# An antibody Fv against an ABM domain-containing protein

The target was an ABM domain-containing protein from Comamonadaceae: MRAVMVRYRVKPEMAAENERLVRAVYAELQAVKPAGLSYQTHKLADGVSFVHVAMYGDGVLESPLPGLTAFKAFTADIKARCDELPVTQELQPIGFFSSLS

The starting design was an antibody Fv: VH: DVQLQESGPGLVKPSQSLSLTCSVTGYSIDNSYEWSWIRQFPGNKLEWMGYISANGKTYFNPSLKSRFSITRDTSKNQFFLKLNSVTTEDTATYYCTREMPFSSAFDFWGQGTSVTVSS VL: DIQLTQTTSSLSASLGDRVTISCRASQDIRDYVNWYQQKPDGTVKLLIYYTSGLHSGVPSRFTASGSGRDYSLAISNLEQEDIATYFCQQSRNEPSTFGGGTKLEIK

This is the structural model for those sequences.
């Protein structure tokens, strides 16, 4: 199992647009339900900083995200939306628990 | 595994156009990565030339002005460089690359193809 | 454009040594620095992303650090396969730019 975190900060005037693009990704994920992916996105209290965490199950060699239509739309202009460009950090999974329904 | 391979002529005359092909295997260029051309001049200087994204959007190094274009053929999983009005200063080794999502690092490089611009 | 300067263009060391390669940016690049290895045959691979992130498959004897305008790559326990030219690259601003390279030779 492997995990990555991506963090970035958008321009204040682009925060609503960025959130809209991310919500479209989650709508597509709910329809496609790709196997072996745990994915979450959070907006920080400043209203402009975003954190994405992806976890991939064993045997998932390639992320299913880059092939999603909404993900292409989200990423196409992300640099132009940002005050602080995205940073990717590989994570070592230590634990995972969810009882949310 | 992802592999990139450049192909095209090794010799081009001044004032003509340079055309190169990058063939990609093991990954679809229609995904949300950026597909770039980078060249290396004699003396080792590397220059990022530009990219084409999954949506077909392009961005070019201003140093190339309007001389440069990138196109793609997703059915063949290839993308292309065209550089017009070449001079001897365009003599370089040309690489095609993939840019990692969200880090702007080039994680896969082709083997490079040497191009000489000479009479 | 942001300029990256690798003041040492060539460096010679012995097997087992530790070497450090420097990269200085013309302005603060906020840790947006990547490092590449180019072998003598022209093959290029990514070593380090975002100042210190080790790319998959890269030996842990490669490390990197820095902040602001000043960044470095360190190679410990030099091996014959480390004969290469090493480049820094900034991704803070487009166009992305590269340092001039530092050629490492084993004496």
């Amino acid at each position: 199992m492997r995990a990555v975190m991506v963090r970035y900060r958008v321009k204040p005037e682009m925060a609503a647009e960025n959130e809209r693009l991310v919500r479209a990704v989650y709508a597509e994920l709910q329809a496609v339900k790709p196997a072996g992916l745990s994915y979450q996105t959070h907006k920080l209290a400043d209203g402009v900083s975003f954190v994405h965490v992806a976890m991939y199950g064993d045997g998932v060699l390639e992320s299913p995200l880059p092939g999603l239509t909404a993900f292409k739309a989200f990423t196409a202009d992300i640099k132009a939306r940002c005050d602080e460009l995205p940073v990717t950090q590989e994570l070592q999974p230590i634990g995972f628990f969810s009882s949310l329904s | 595994d992802v592999q990139l391979q450049e192909s095209g002529p090794g010799l081009v005359k001044p004032s003509q156009s340079l055309s190169l092909t990058c063939s990609v295997t093991g990954y679809s260029i229609d995904n949300s990565y950026e597909w770039s051309w980078i060249r290396q001049f004699p003396g080792n200087k590397l220059e990022w030339m530009g990219y084409i994204s999954a949506n077909g959007k392009t961005y070019f190094n201003p140093s190339l002005k309007s001389r440069f274009s990138i196109t793609r053929d997703t059915s063949k999983n290839q993308f292309f460089l065209k550089l017009n009005s070449v001079t001897t200063e365009d003599t370089a080794t040309y690489y095609c690359t993939r840019e990692m999502p969200f880090s702007s690092a080039f994680d896969f490089w082709g083997q490079g193809t040497s191009v000489t611009v000479s009479s | 454009d942001i300029q990256l300067t690798q003041t040492t263009s060539s460096l010679s060391a012995s097997l087992g040594d530790r070497v450090t390669i420097s990269c200085r940016a013309s302005q603060d690049i906020r840790d947006y620095v990547n490092w590449y290895q180019q072998k003598p045959d022209g093959t290029v691979k990514l070593l380090i992303y975002y100042t210190s992130g080790l790319h998959s498959g890269v030996p842990s004897r490669f490390t990197a650090s820095g902040s602001g305008r000043d960044y470095s790559l360190a190679i410990s326990n030099l091996e014959q396969e480390d004969i290469a030219t090493y480049f820094c690259q900034q991704s803070r601003n487009e166009p992305s730019t590269f340092g001039g390279g530092t050629k490492l030779e084993i004496k």

All structures and binding effects described here were computed, and none has been tested experimentally. Heavy- and light-chain residues are marked H: and L:, and target residues have no prefix. Numbering is sequential along each chain and follows no antibody scheme.

At the start, CDR-H1 lay against the target's Pro66, Phe71 and Lys72, while CDR-H2 continued along the helix to Ala76 and Asp77. H:Phe102, in CDR-H3, sat in a hydrophobic patch between that helix and the strands carrying Val6 and Thr88. H:Glu34, H:Glu99 and L:Glu94 formed salt bridges with Lys79. The light chain covered Glu84, Leu85 and Val87.

## The heavy-chain loops and the helix

Round 1 combined H:A54V, H:F102L and L:Y50F, and computed binding was essentially unchanged. H:Val54 kept the contact with Lys72 and added Ala76. H:Leu102 held Val6, Ile78 and Pro86 and gained a backbone-to-backbone hydrogen bond with Thr88, but lost Phe71, Phe74 and Thr75. L:Phe50 rested on Val87 as tyrosine had. The starting design was kept.

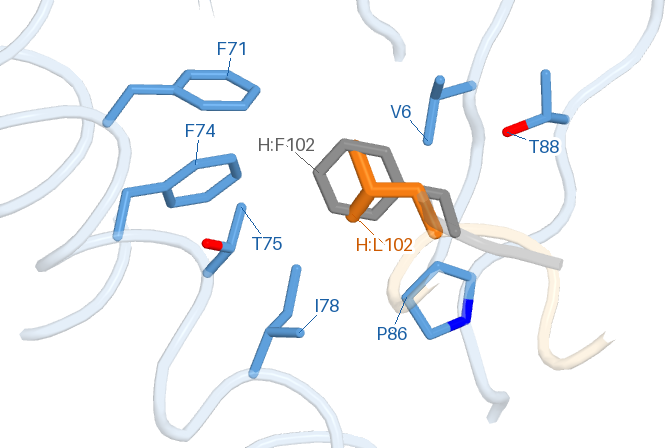
H:F102L near Val6, Phe71, Ile78 and Thr88, with the old side chain in gray, the new one in orange and target residues in blue. These views use one predicted model apiece and draw its polar contacts as dashes; the text goes by what most predictions agree on, which may be fewer bonds.

Round 2 tested H:F102L alone, which performed about the same as the start in silico. Leucine lost Phe71 but retained the rest of the patch and the hydrogen bond from its backbone to Thr88. An aromatic ring therefore seemed dispensable here. The mutation was not adopted.

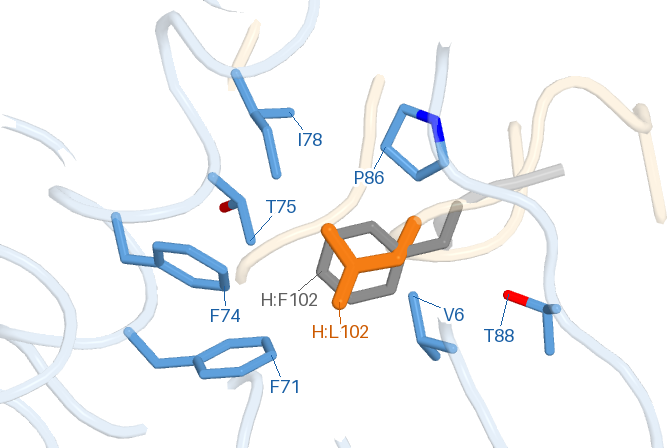
H:F102L among Val6, Phe71, Phe74, Ile78 and Pro86.

Round 3 introduced H:N31L, H:E34L and H:E99Y, and the design was far less likely to bind, by the model. It had no reliable placement on the target, so new contacts could not be read. H:Asn31 had touched Pro66, and both glutamates had paired with Lys79. Removing their negative charges was a plausible cause, though no mutation was tested separately.

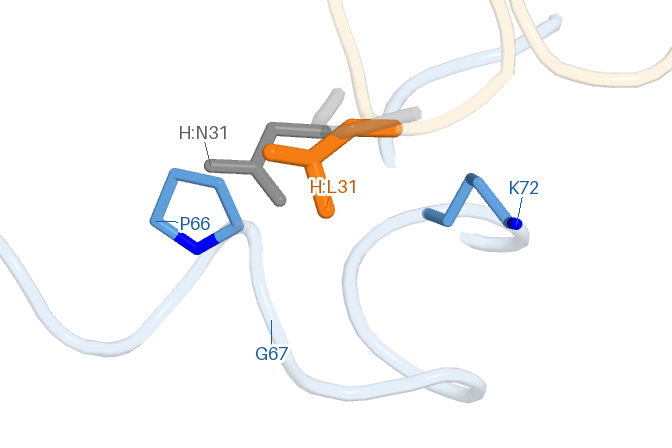
H:N31L with Pro66, Gly67 and Lys72.

With H:S32A, H:K57R and H:S104L in round 4, the modelled interface improved. H:Ala32 preserved serine's backbone hydrogen bond with Pro66 and its packing on Pro66, Phe71 and Lys72. H:Arg57 kept the salt bridge to Asp77 and also lay against that residue. H:Leu104 reached Leu85, whereas serine had only grazed Lys79. The added packing may have helped, but no single mutation could be credited. All three entered the best design so far.

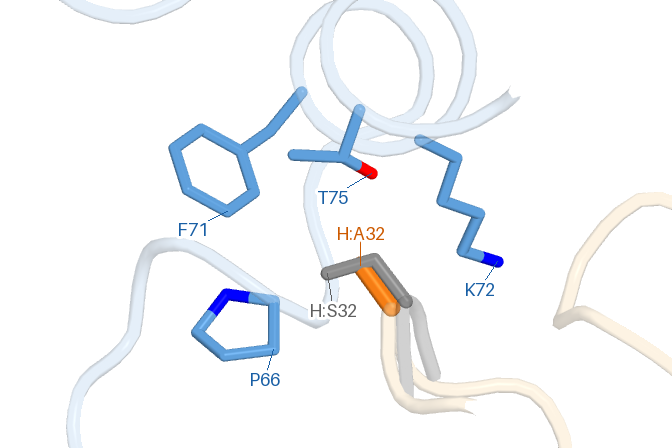
H:S32A beside Pro66, Phe71, Lys72 and Thr75.

Round 5 made the single mutation H:S53N, and computed binding went up. Serine had made no lasting contact, while the longer asparagine hydrogen-bonded to the backbone of Ala76. Its amide apparently had the reach to engage an exposed polar group on the helix. H:Asn53 was carried forward.

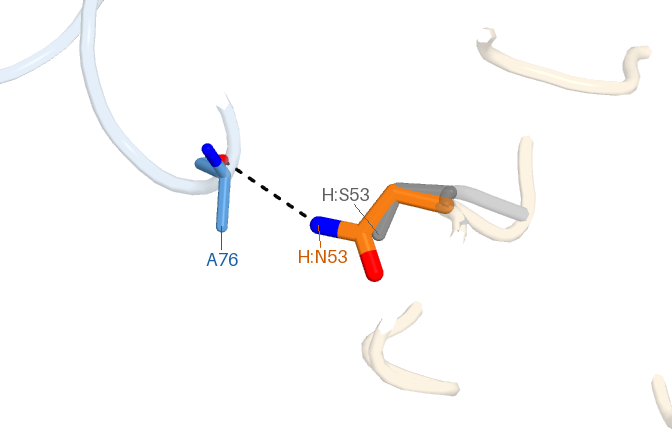
H:S53N next to Ala76.

## The light chain and the strand at Val87

The round 6 variant, with H:Y59F, H:S103L and L:Y50K, underperformed the best design so far in silico. Without its hydroxyl, H:Phe59 lost tyrosine's hydrogen bond to Asp77. H:Leu103 made fuller contact with Thr88 than serine had, and L:Lys50 stayed on Val87, but L:Tyr32 left Val87 and H:Leu104 left Lys79. The missing hydrogen bond, or a charge beside nonpolar Val87, could have been responsible. None was kept.

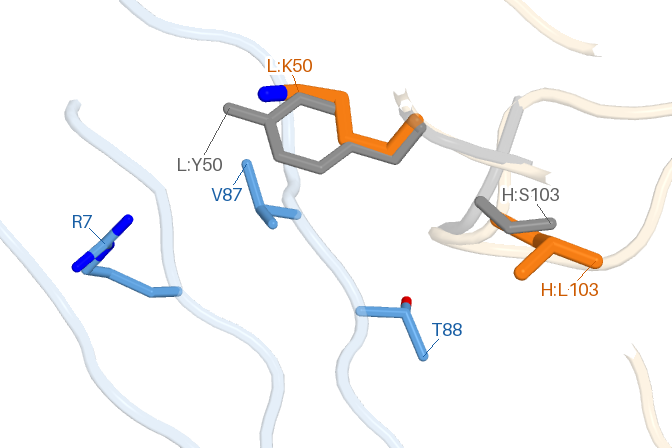
L:Y50K and H:S103L around Arg7, Val87 and Thr88.

In round 7, L:Y32I, L:Y49Q and L:Y50M made the modelled interface deteriorate sharply. L:Tyr32 had covered Leu85 and Val87 while hydrogen-bonding to the Leu85 backbone, but isoleucine retained only Val87. L:Met50 also stayed on Val87, and the framework residue L:Gln49 gained a hydrogen bond to Glu90. Losing hold of Leu85 may have outweighed that gain, and the set was discarded.

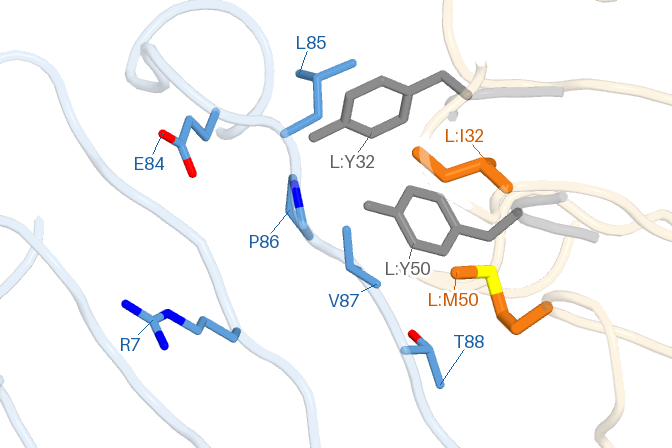
L:Y32I and L:Y50M with Arg7, Leu85, Val87 and Thr88.

Round 8 brought together H:A54E, H:S103L and L:Y32T, and computed binding fell steeply. H:Glu54 stayed on Lys72 and added hydrogen bonds to Thr75 and the Ala76 backbone, while H:Leu103 again met Thr88. The short L:Thr32 kept none of tyrosine's contacts. Either that loss or a longer, charged side chain against the helix might explain the fall. The set was dropped.

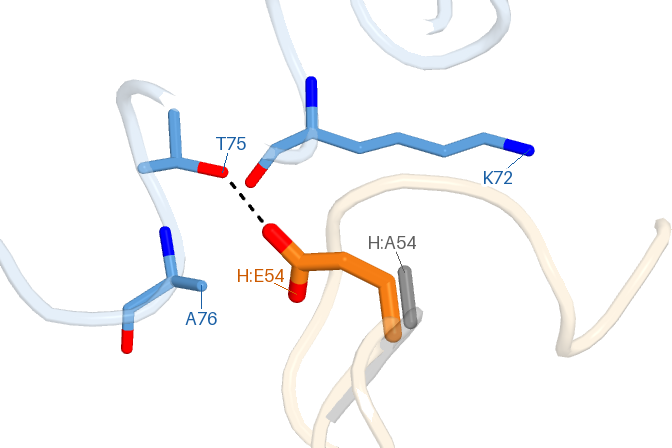
H:A54E beside Lys72, Thr75 and Ala76.

## CDR-H1, CDR-H3 and their surroundings

Round 9 changed only H:A32V, leaving the design much less likely to bind, by the model. Valine still touched Pro66 and Phe71, but lost Lys72 and the backbone hydrogen bond with Pro66. H:Asp30 lost its backbone bond to Lys72, H:Tyr33 left Pro66, and H:Ala54 left Lys72. Since serine and alanine had both fitted, the branched side chain probably pushed the loop off its seat. H:Ala32 stayed.

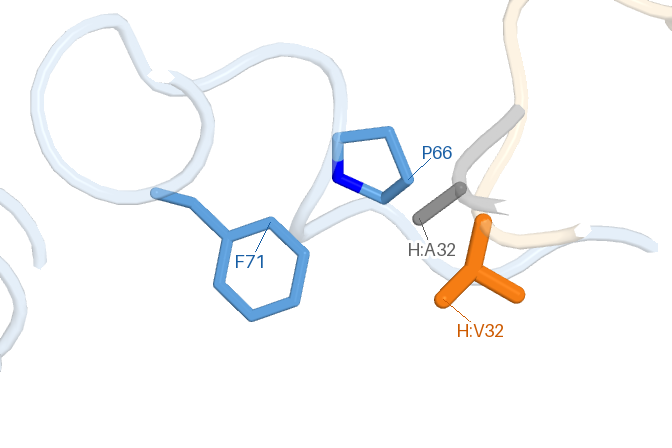
H:A32V near Pro66 and Phe71, with the old binder superimposed on the new pose.

For H:P101Y, H:F102N and L:R92M in round 10, computed binding held roughly level. H:Asn102 kept the backbone bonds to Thr88 but, of the hydrophobic patch, touched only Val6. H:Tyr101 reached Pro66, Phe71 and Thr75, where proline had made no stable contact, so its ring may have compensated. L:Met92, like arginine, only brushed Leu85. These mutations were not adopted.

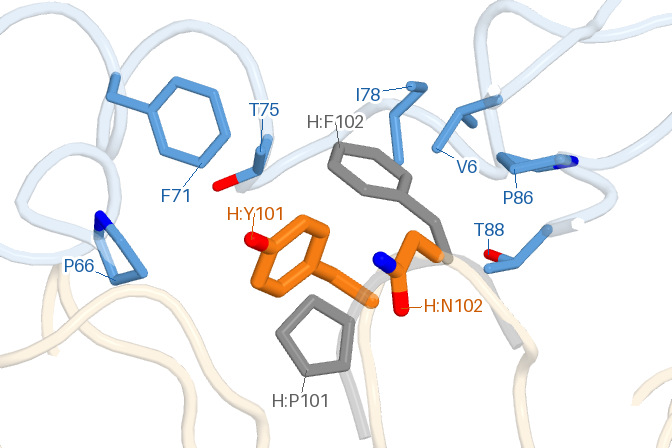
H:F102N and H:P101Y among Val6, Pro66, Phe71, Thr75 and Thr88.

Round 11 tried H:Y27S, H:L104F and L:Y32F, and computed binding went down. H:Ser27 gave up Glu62, although H:Tyr33 and H:Arg98 picked it up. H:Phe104 traded Leu85 for Pro86, and L:Phe32 kept tyrosine's packing without its hydrogen bond. The bond from H:Asn53 to Ala76 and the salt bridge from L:Arg30 to Glu84 also vanished. These polar losses may have contributed, and the variant was set aside.

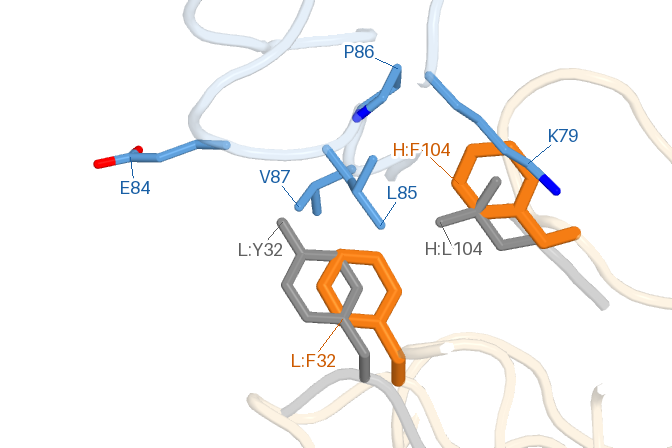
L:Y32F and H:L104F with Lys79, Glu84, Leu85, Pro86 and Val87.

Carrying H:D30W, H:A54D and L:Y32V, the round 12 design underperformed by a wide margin in silico. H:Trp30 lost the salt bridge to Lys72, while H:Asp54 formed one. L:Val32 touched Val87 but no longer Leu85. CDR-H1 also loosened, with H:Asn31 leaving Pro66 and H:Ala32 losing both Phe71 and its backbone bond with Pro66. The relocated salt bridge apparently could not offset these losses, and nothing was retained.

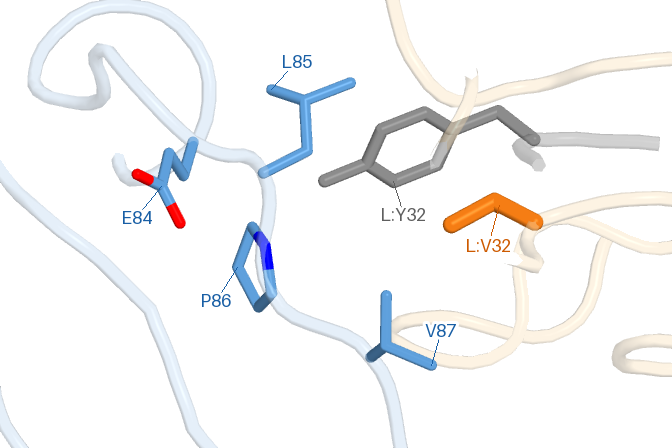
L:Y32V beside Glu84, Leu85, Pro86 and Val87.

Round 13 tested L:G53T alone, with no appreciable change in the modelled interface. Neither glycine nor threonine engaged the target consistently, which suggested that this CDR-L2 position lay outside the contact area. Glycine was kept.

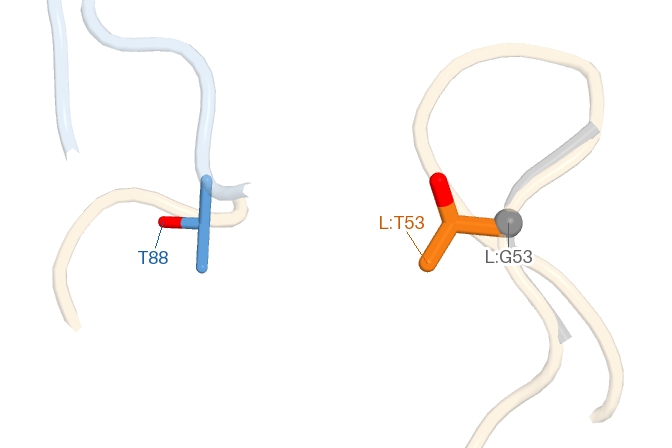
L:G53T with Thr88.

## CDR-H2 and CDR-H3 around Thr75

Round 14 combined H:N55L, H:P101T and H:F102L, and the result outperformed the best design so far in silico. H:Leu55 gave up a hydrogen bond to the Lys72 backbone but packed on both Lys72 and Ala76. H:Thr101 reached Thr75, which proline had not held. H:Leu102 lost Phe71, Phe74 and the backbone-to-backbone bond with Thr88, keeping its other contacts. Because H:F102L had been neutral in round 2, the gain more plausibly involved the new helix packing, though the background differed. All three were carried forward.

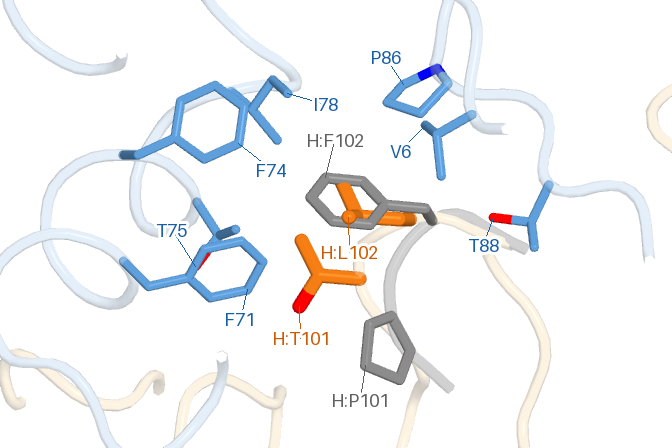
H:F102L and H:P101T among Val6, Phe71, Thr75, Ile78 and Thr88.

After the lone mutation H:A54R in round 15, computed binding dropped heavily. Arginine stayed on Lys72 and added a hydrogen bond to Thr75, but H:Ala32 lost Lys72 and its backbone bond with Pro66, and H:Tyr33 left Pro66. A long, positive side chain beside Lys72 probably displaced CDR-H1. Repulsion might not be the whole story, since the variants with acidic residues here had also fared poorly. H:Ala54 remained.

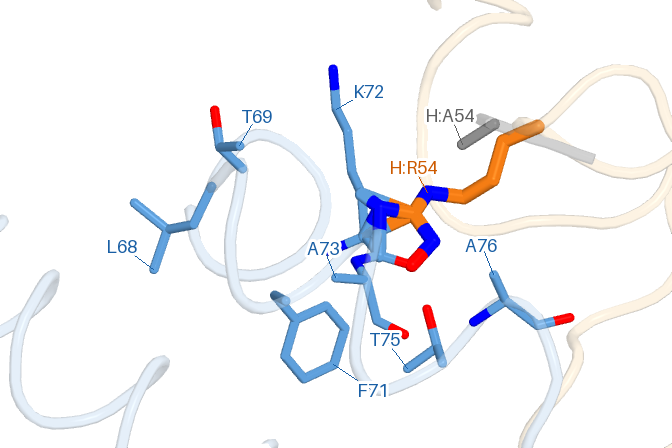
H:A54R beside Phe71, Lys72, Thr75 and Ala76.

Round 16 introduced H:A54W, H:T101H and L:Y32L, and the design was far less likely to bind, by the model. No dependable pose emerged, so the fate of the old contacts with Lys72, Thr75, Leu85 and Val87 was unknown. Crowding by H:Trp54 and loss of L:Tyr32 were both plausible causes in light of earlier rounds. The set was discarded.

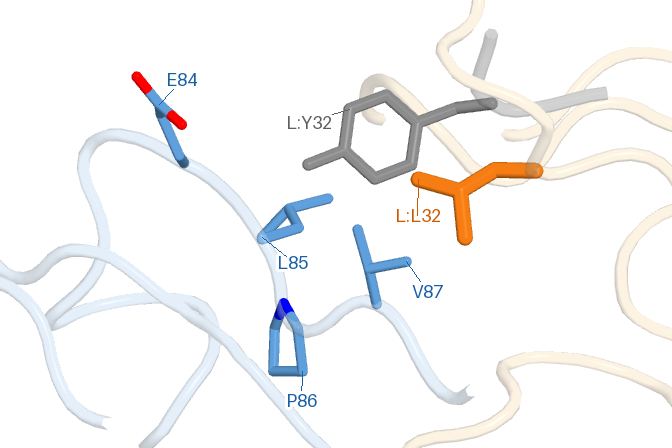
L:Y32L with Glu84, Leu85, Pro86 and Val87.

## CDR-L3 and Lys79

With L:N93K, L:E94D and L:S96Y in round 17, computed binding stayed about where it was. The shorter L:Asp94 lost glutamate's salt bridge to Lys79, while L:Tyr96 supplied a hydrogen bond to that lysine which serine had lacked. One may have offset the other. L:Lys93, like asparagine, made no lasting contact. None was adopted.

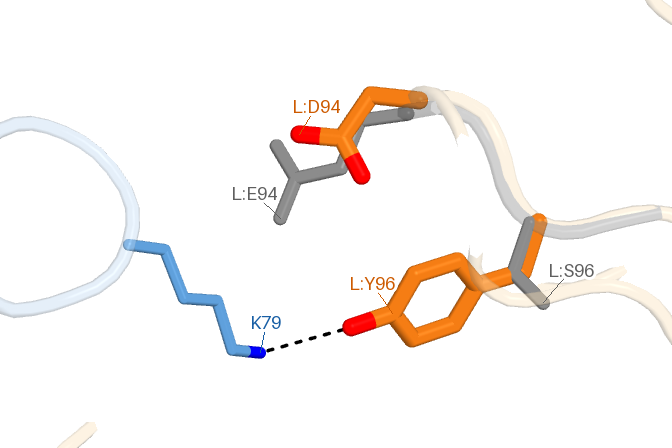
L:E94D and L:S96Y near Lys79.

Round 18 paired L:S91Y with L:E94D and L:S96Y, and the variant was about as likely to bind as the best design so far, by the model. The same exchange occurred at Lys79, which also gained a hydrogen bond from H:Tyr51. L:Tyr91 packed on Leu85, which serine had only skimmed, but L:Tyr32 left Val87 and L:Tyr50 lost a hydrogen bond to Arg7. Gains and losses seemed to balance, and the set was not kept.

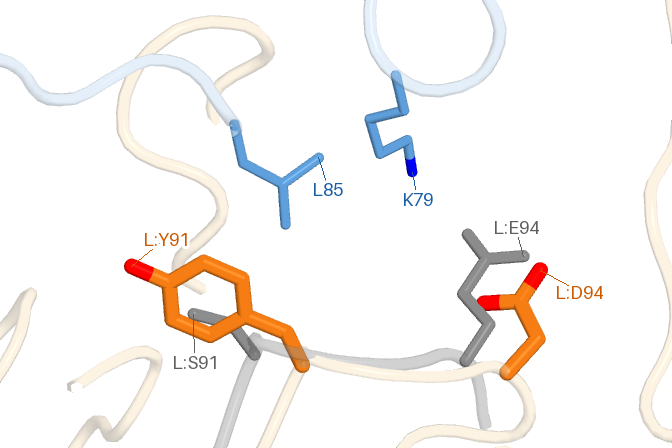
L:S91Y and L:E94D with Lys79 and Leu85.

## The whole interface

The best design overall came from round 14: VH: DVQLQESGPGLVKPSQSLSLTCSVTGYSIDNAYEWSWIRQFPGNKLEWMGYINALGRTYFNPSLKSRFSITRDTSKNQFFLKLNSVTTEDTATYYCTREMTLSLAFDFWGQGTSVTVSS VL: DIQLTQTTSSLSASLGDRVTISCRASQDIRDYVNWYQQKPDGTVKLLIYYTSGLHSGVPSRFTASGSGRDYSLAISNLEQEDIATYFCQQSRNEPSTFGGGTKLEIK

It carried H:S32A, H:S53N, H:N55L, H:K57R, H:P101T, H:F102L and H:S104L, with the light chain unchanged. It far outperformed the start in silico, and its interface was predicted with confidence.

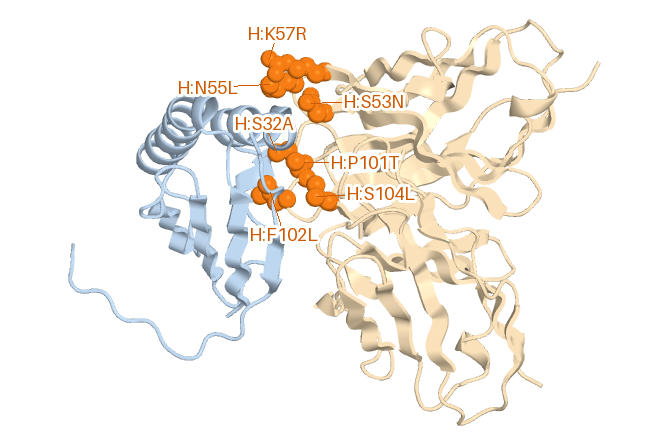
The final complex, with the target in pale blue, the binder in pale orange and the side chains that differ from the start as orange spheres.

The predictions favored small side chains where the heavy chain pressed against Pro66 and Lys72. H:32 accommodated alanine or serine, but not valine. At H:54, valine was tolerated in one combination, whereas arginine alone, and every combination with a charged or bulky residue there, sharply lowered computed binding. Further along the helix, the model favored an amide at H:53 to reach the Ala76 backbone.

H:102 covered the patch around Val6, Ile78 and Pro86 comparably with leucine or phenylalanine, and its backbone bonded to Thr88 with every residue tried. H:Leu55, H:Thr101 and H:Leu104 added packing and H:Arg57 joined H:Tyr59 at Asp77, although their individual effects were never isolated.

The predictions also favored keeping acidic partners for the target's lysines, with H:Asp30 at Lys72 and H:Glu34 and H:Glu99 at Lys79, while L:Glu94 appeared more replaceable. At L:32 they favored tyrosine, whose ring covered Leu85 and Val87 and whose hydroxyl reached the Leu85 backbone. Every variant replacing it underperformed, though always alongside other mutations. Above all, the model disfavored gaining a new contact at the price of unseating CDR-H1 or loosening the light chain's hold on Leu85.